# Reading a nanobody interface with a DUF1127 protein

A lone arginine stands among the acidic and hydrophobic side chains of a largely helical site on our target, the DUF1127 domain-containing protein from Harenicola maris. The binder is a nanobody (VHH). All structures here are computed, so every effect on binding is a prediction rather than a measurement.

Target sequence: MANAFALDRIAPGYTDKFQRAFARYQANRELKKAYRATLNELQELSNRELSDLGMHRSNLRSIAYQAVYHAG

Starting nanobody: QVQLQESGGGLVQAGGSLRLSCAASGSSISTARLGWYRQAPGKQREFVAISLRFLNLSAGSVKGRFTISRDNAKNTVYLQMNSLEPEDTAVYYCNVYKKGVNYWGQGTQVTVSA

Predicted structure:
Amino acid sequence: MANAFALDRIAPGYTDKFQRAFARYQANRELKKAYRATLNELQELSNRELSDLGMHRSNLRSIAYQAVYHAG
Amino acid sequence: QVQLQESGGGLVQAGGSLRLSCAASGSSISTARLGWYRQAPGKQREFVAISLRFLNLSAGSVKGRFTISRDNAKNTVYLQMNSLEPEDTAVYYCNVYKKGVNYWGQGTQVTVSA
């Protein structure tokens, strides 16, 4: 008769694979939240402020992406 | 309402450093855009640095020398100024932008002598 110990042993490596996949999913979700927040904040800057920063509105997506996904 | 109190200004020799502080009260700065601006006599107010939630930026004229930072737990924003030059002499203003409203401090004088 299969029992609880058999269920615990069914997928030791399979559980690790799911845990790693879920961790990647959560990290990507947090990066996307950070990117969207950063982009929104940059888009709220005035044209004067963007000019002082050496930025153009056409560059804001790239700047936000690099800030969040490249960490620096 | 957000109230801002700047401190840390003063007289310093060229090449020196200062750290400006701006304590905020009345509301949290954790989701706010924070900034430092400056104005020298007879000149237009100049953007210096801005702190977003995930990105800090400095104007090209002070890049590499001035660094904005924030401590959300102390509700305080800072401006670390290194390698100061006489042309950095100005009144420095703290700015908080939250929910479409700009809040400004009274300013703190920074004077850099040759």
């Amino acid at each position: 008769m299969a029992n609880a110990f058999a269920l615990d042993r069914i997928a030791p490596g399979y559980t690790d694979k799911f845990q790693r996949a879920f961790a990647r999913y959560q990290a990507n979700r947090e990066l996307k939240k950070a990117y969207r927040a950063t982009l929104n904040e940059l888009q709220e800057l005035s044209n004067r402020e963007l000019s002082d920063l050496g930025m153009h509105r056409s560059n804001l997506r790239s700047i936000a992406y690099q800030a969040v996904y490249h960490a620096g | 309402q957000v109230q801002l109190q700047e401190s840390g200004g003063g007289l310093v020799q060229a090449g020196g450093s200062l750290r400006l502080s701006c304590a905020a009260s009345g509301s949290s700065i954790s989701t706010a855009r924070l900034g430092w601006y400056r104005q020298a006599p007879g000149k237009q107010r100049e953007f210096v640095a801005i702190s977003l939630r995930f990105l800090n930026l400095s104007a090209g004229s002070v890049k590499g020398r001035f660094t904005i930072s924030r401590d959300n737990a102390k509700n305080t924003v800072y401006l670390q100024m290194n390698s100061l030059e006489p042309e950095d002499t100005a009144v420095y203003y703290c700015n908080v932008y939250k929910k479409g409203v700009n809040y400004w401090g009274q300013g703190t004088q920074v004077t850099v002598s040759a």

Numbering runs sequentially along each chain, without an antibody scheme. Initially, the binder's CDR2 lies against mostly hydrophobic target residues, and its R33 in CDR1 forms a salt bridge with target E49. Framework residues Y37 and Q44 hydrogen-bond to target E49 and R48, respectively. Substitutions are always in the binder, and each variant is built on and compared with the parent, the best design so far.

## L52R+F54V+L57W

In CDR2, L52 contacts target E41 and L42, F54 meets target A34 and A37, and L57 rests on target L53 and M55. What happens when they become arginine, valine and tryptophan?

Result: The variant ranks lower. It has no reliable placement on the target, so contacts cannot explain why.

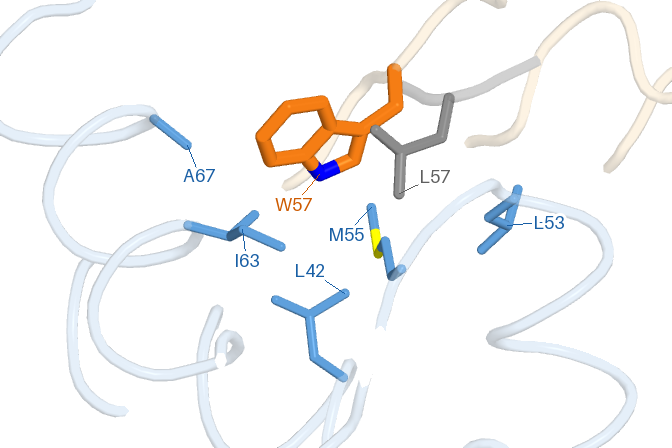
L57W near target L42, L53, M55, I63 and A67, with the old side chain gray, the new one orange and the target's residues blue. Dashes in these pictures mark polar contacts in a single prediction; the discussion ignores those that don't recur across predictions.

## R53P+S58D+Y97M

R53 lies against target E41 and makes a backbone hydrogen bond to it, while S58 grazes target L53 and CDR3's Y97 grazes target E44. How do proline, aspartate and methionine fare?

Result: Together they are predicted to weaken binding, and the complex is uncertain. Proline lacks a backbone amide hydrogen and aspartate adds charge near an acidic surface, so either might contribute.

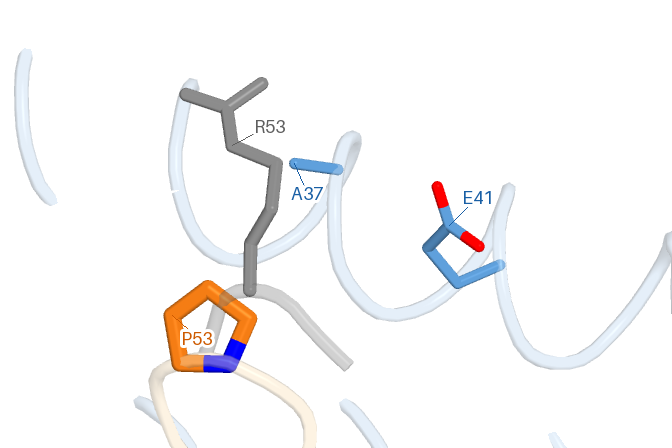
R53P beside target A37 and E41.

## L52M+F54L+L55I

L52 touches target E41 and L42, F54 covers target A34 and A37, and L55 meets target T38 and A67. What if all three change shape but stay hydrophobic?

Result: We expect a weaker binder. No dependable geometry emerges, but hydrophobicity alone appears insufficient in this loop.

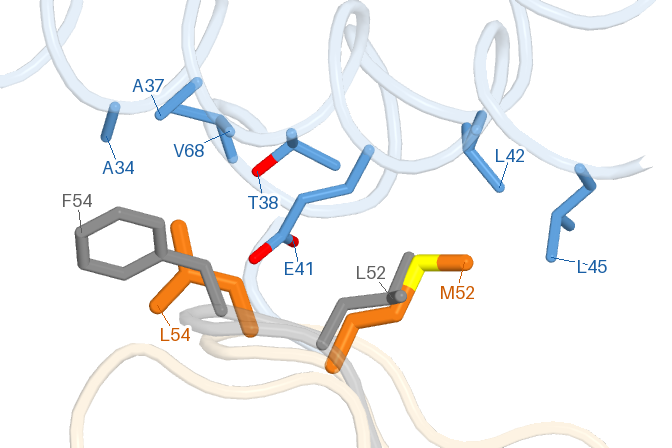
L52M+F54L with target A34, A37, E41 and L42.

## L52V+L55I+L57S

These three leucines span target T38, E41, L42, L53, M55 and A67. What do two beta-branched residues and a serine do in their place?

Result: The variant ranks below the parent, which is still the starting design. Its placement is unresolved, so lost hydrophobic coverage is only a possible reason.

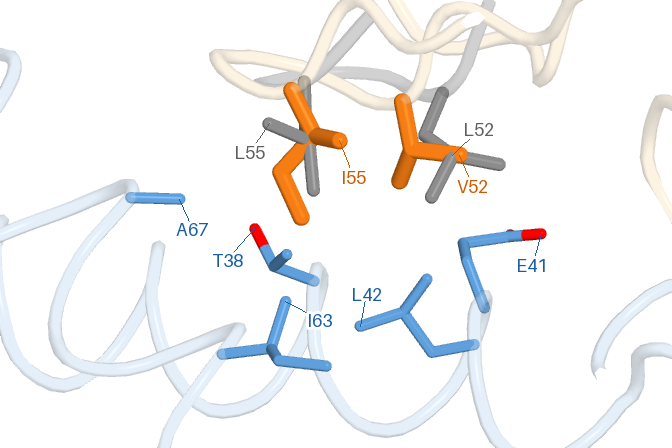
L52V+L55I among target T38, E41, L42, I63 and A67.

## R53Q+F54Y+S58Y

R53 hydrogen-bonds to target E41, F54 sits on target A34 and A37, and S58 skims target L53. What follows from removing a charge and introducing two tyrosines?

Result: The set is predicted to strengthen binding, and this variant becomes the parent. Q53 keeps the backbone bond, Y54 meets the same alanines, and Y58 remains peripheral. The binder loses R33's salt bridge to target E49, I50's contact with target L45 and L55's with target T38, so the contacts do not explain the gain.

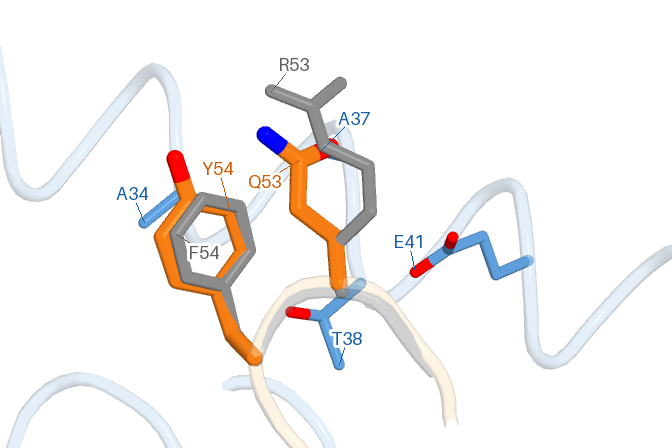
R53Q+F54Y near target A34, A37, T38 and E41.

## N102S

N102 in CDR3 has no lasting contact with the target. Does a smaller polar residue matter?

Result: The ranking is essentially unchanged, and the parent stays. Serine also makes no persistent contact, which probably explains the tie.

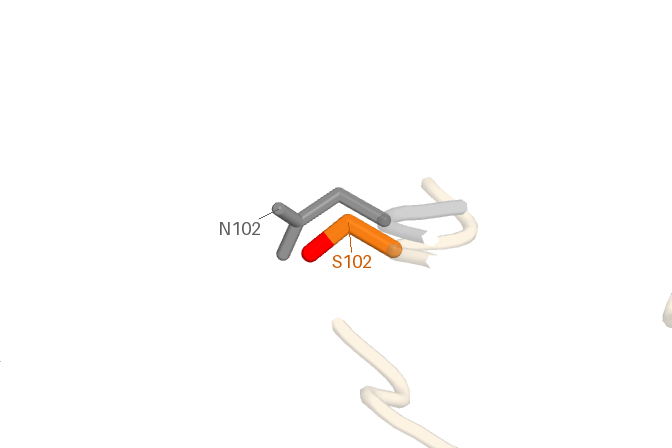
N102S, with no target residue close enough to draw.

## N56D+L57N+K98L

L57 rests on target L53, while N56 and CDR3's K98 have no stable partner. What do an acid at 56, an amide at 57 and a leucine at 98 bring?

Result: This variant ranks far higher and is the new parent. The nanobody shifts: N57 meets target M55, and framework F47 gains contacts with target L45 and E49, plus a backbone hydrogen bond to target D52. Q53 loses its bond to target E41. Better seating of the framework may explain the gain, though no single substitution can take credit.

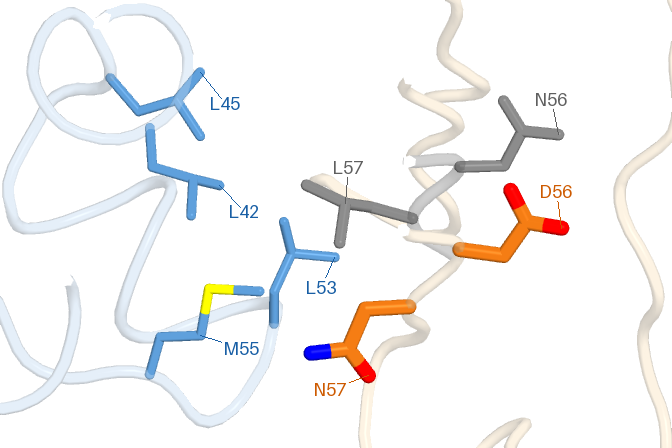
N56D+L57N with target L42, L45, L53 and M55.

## I50F+N57D+Y58H

I50 now contacts target L53, which Y58 only brushes, and N57 touches target M55. How does the interface respond to phenylalanine, aspartate and histidine?

Result: Binding is predicted to weaken greatly, with no trustworthy arrangement of the chains. Crowding at 50 or a charge beside the target's methionine could be responsible.

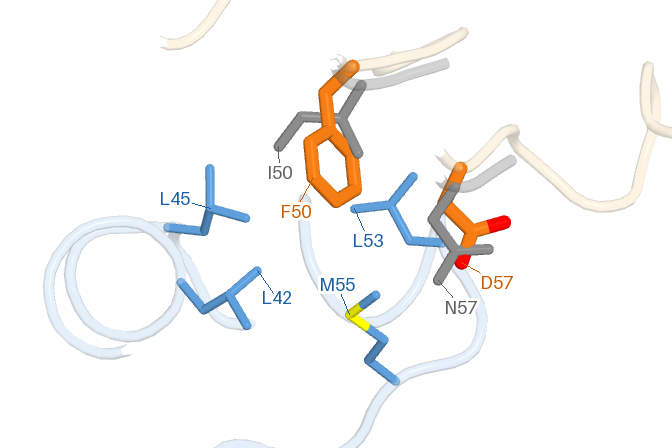
I50F+N57D near target L42, L45, L53 and M55.

## R33H+Y54M+Y97K

R33 lightly touches target E41 and L45, Y54 now lies on target A34, A67 and V68, and Y97 hydrogen-bonds to target E44. What comes of changing all three CDRs at once?

Result: The variant ranks far lower and cannot be placed reliably. Losing the ring at 54 or arginine's charge at 33 may outweigh anything lysine offers.

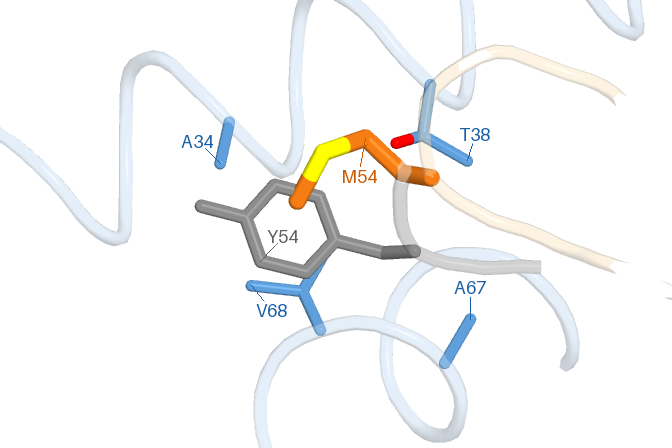
Y54M beside target A34, T38, A67 and V68.

## Y54L+N57M+A59W

Y54 spans target A34, A67 and V68, N57 meets target M55, and A59 grazes target D52 and L53. How does a more hydrophobic CDR2 perform?

Result: It is expected to make a much weaker binder. The geometry is uncertain, but leucine may fit less well than a ring, or tryptophan may lack room.

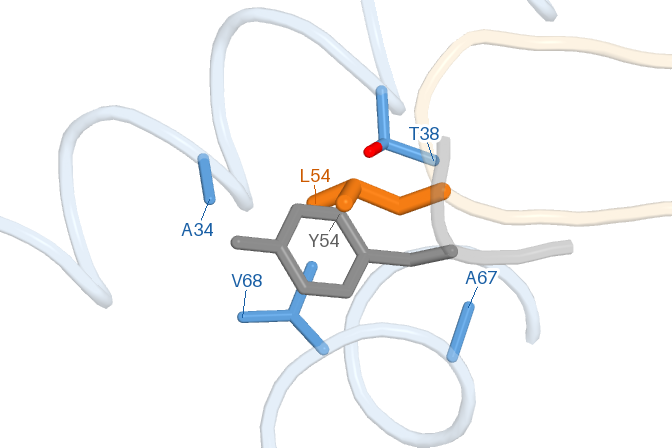
Y54L beside target A34, T38, A67 and V68.

## I50W+L55V+A59W

I50 touches target L53, L55 nestles among target L42, I63 and A67, and A59 borders target D52 and L53. What if two side chains grow while one shrinks?

Result: The ranking falls sharply, and no convincing complex forms in the prediction. The tryptophans plausibly crowd target L53, while valine may underfill leucine's space.

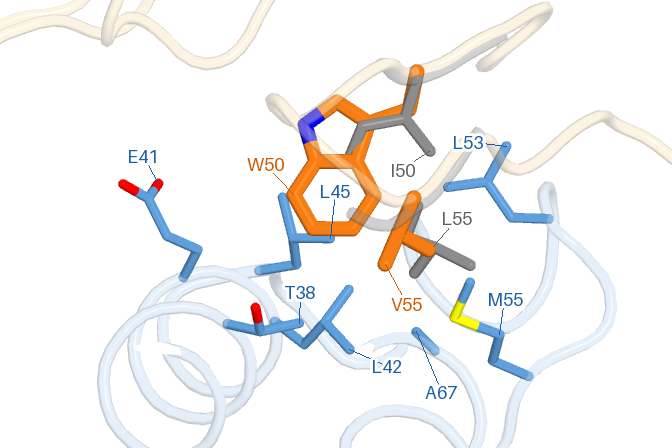
I50W+L55V laid onto the parent's pose, near target L42, L45, L53, M55 and A67.

## Y97R

Y97 lies against target E44 and hydrogen-bonds to it. What does arginine do here?

Result: The variant ranks higher and becomes the parent. R97 forms salt bridges with target E41 and E44. Binder R33 also engages target E41, gaining packing, a salt bridge and a hydrogen bond to its backbone. This isolated gain likely reflects a long, positive side chain reaching two glutamates about one helical turn apart.

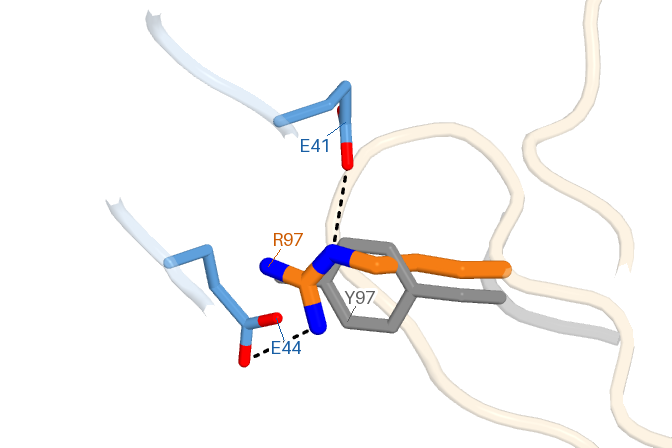
Y97R with target E41 and E44.

## I50M+Y54F+A59I

I50 contacts target L53, Y54 covers target A34, A67 and V68, and A59 skims target D52 and L53. How do three nonpolar replacements compare?

Result: They are predicted to weaken binding substantially. M50 adds target L42, F54 trades target A34 for A71, and I59 presses on target D52. Binder E46 also comes close to that aspartate, while R33 and Y37 lose packing against target E41 and E49, respectively. Charge repulsion and lost packing may outweigh the new contacts.

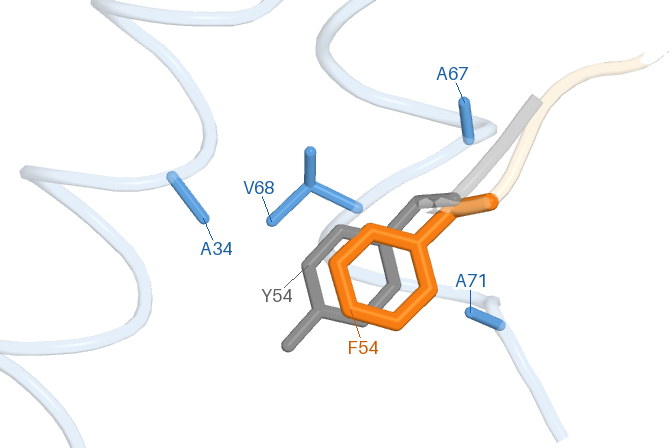
Y54F near target A34, A67, V68 and A71.

## L52H+Y58L+A59V

L52 rests on target E41 and L42, while Y58 and A59 sit at the fringe, near target L53. What changes with histidine, leucine and valine?

Result: This variant ranks far below the parent. H52 meets target A37 and E41 but leaves L42, L58 has no lasting partner, and V59 contacts target L53. Despite some gains elsewhere, binder R33, Y37 and Y54 lose contacts, suggesting a less favorable seating.

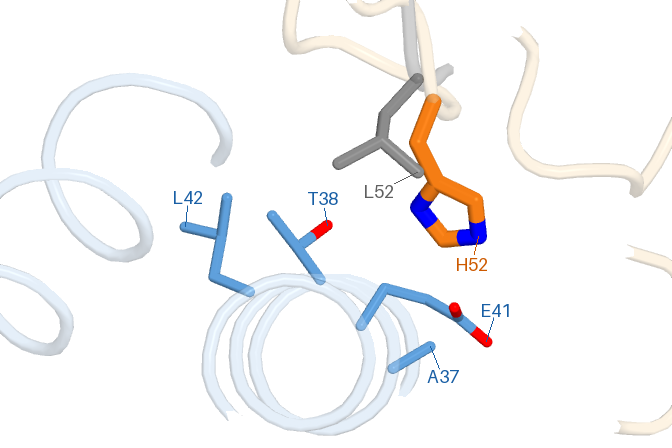
L52H among target A37, T38, E41 and L42.

## R33K+R97Y+N102Y

R33 and R97 both form salt bridges with target E41 and E44, and N102 brushes the latter. What happens with lysine and two tyrosines?

Result: A much weaker binder is expected. K33 keeps the bond to target E41's backbone and the bridge to E44, but both tyrosines merely graze E44. Losing the salt bridges to target E41 probably contributes.

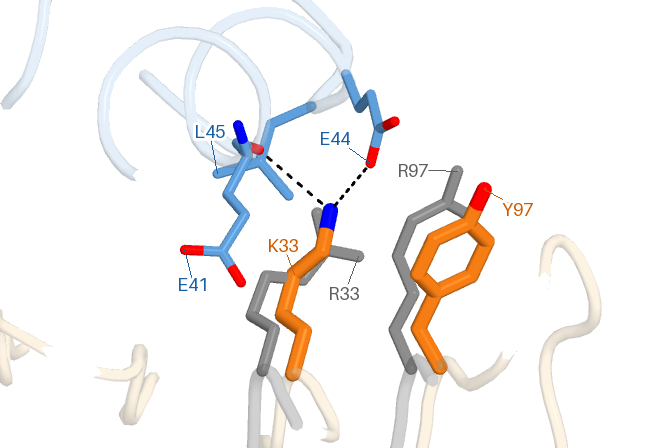
R33K+R97Y with target E41, E44 and L45.

## Y54F

Y54 contacts target A34, A67 and V68. What does removing only its hydroxyl do?

Result: Predicted binding is about the same, so the parent is kept. F54 retains those contacts, although binder R33 loses its packing against target L45. The hydroxyl seems dispensable, which suggests that the drop with I50M+Y54F+A59I arises from the other substitutions or from the combination.

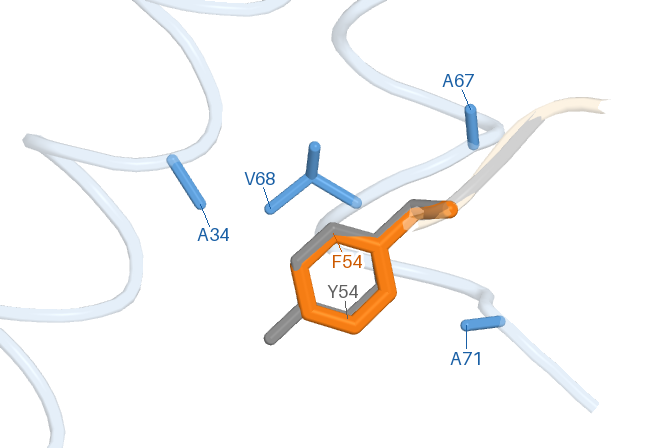
Y54F alone, beside target A34, A67, V68 and A71.

## What this target wants from a binder

The best design carries R53Q+F54Y+N56D+L57N+S58Y+Y97R+K98L. It ranks far higher than the start, and its interface is predicted with confidence.

Final nanobody: QVQLQESGGGLVQAGGSLRLSCAASGSSISTARLGWYRQAPGKQREFVAISLQYLDNYAGSVKGRFTISRDNAKNTVYLQMNSLEPEDTAVYYCNVRLKGVNYWGQGTQVTVSA

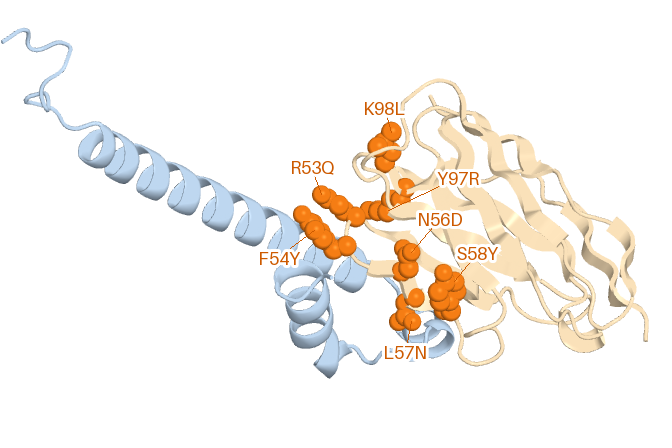
The final complex, with the target pale blue, the binder pale orange and side chains that differ from the start as orange spheres.

The predictions favor arginines at binder positions 33 and 97, facing target E41 and E44, with direct evidence from a single substitution only at 97. In CDR2, they favor an aromatic ring at 54 against target A34, A67 and V68, leucines at 52 and 55 around target L42, isoleucine at 50 on target L53, and asparagine at 57 beside target M55. These preferences rest mostly on grouped substitutions and remain tentative.

The framework also carries the modelled interface, though its contact residues are never varied. Y37 and Q44 supply hydrogen bonds to target E49 and R48, and the ring of F47 spreads across target L45, E49, D52 and L53.

The predictions disfavor combinations that enlarge binder positions 50 or 59, replace the leucines at 52 or 55, remove the ring at 54, or give up the arginines facing the target's acidic helix.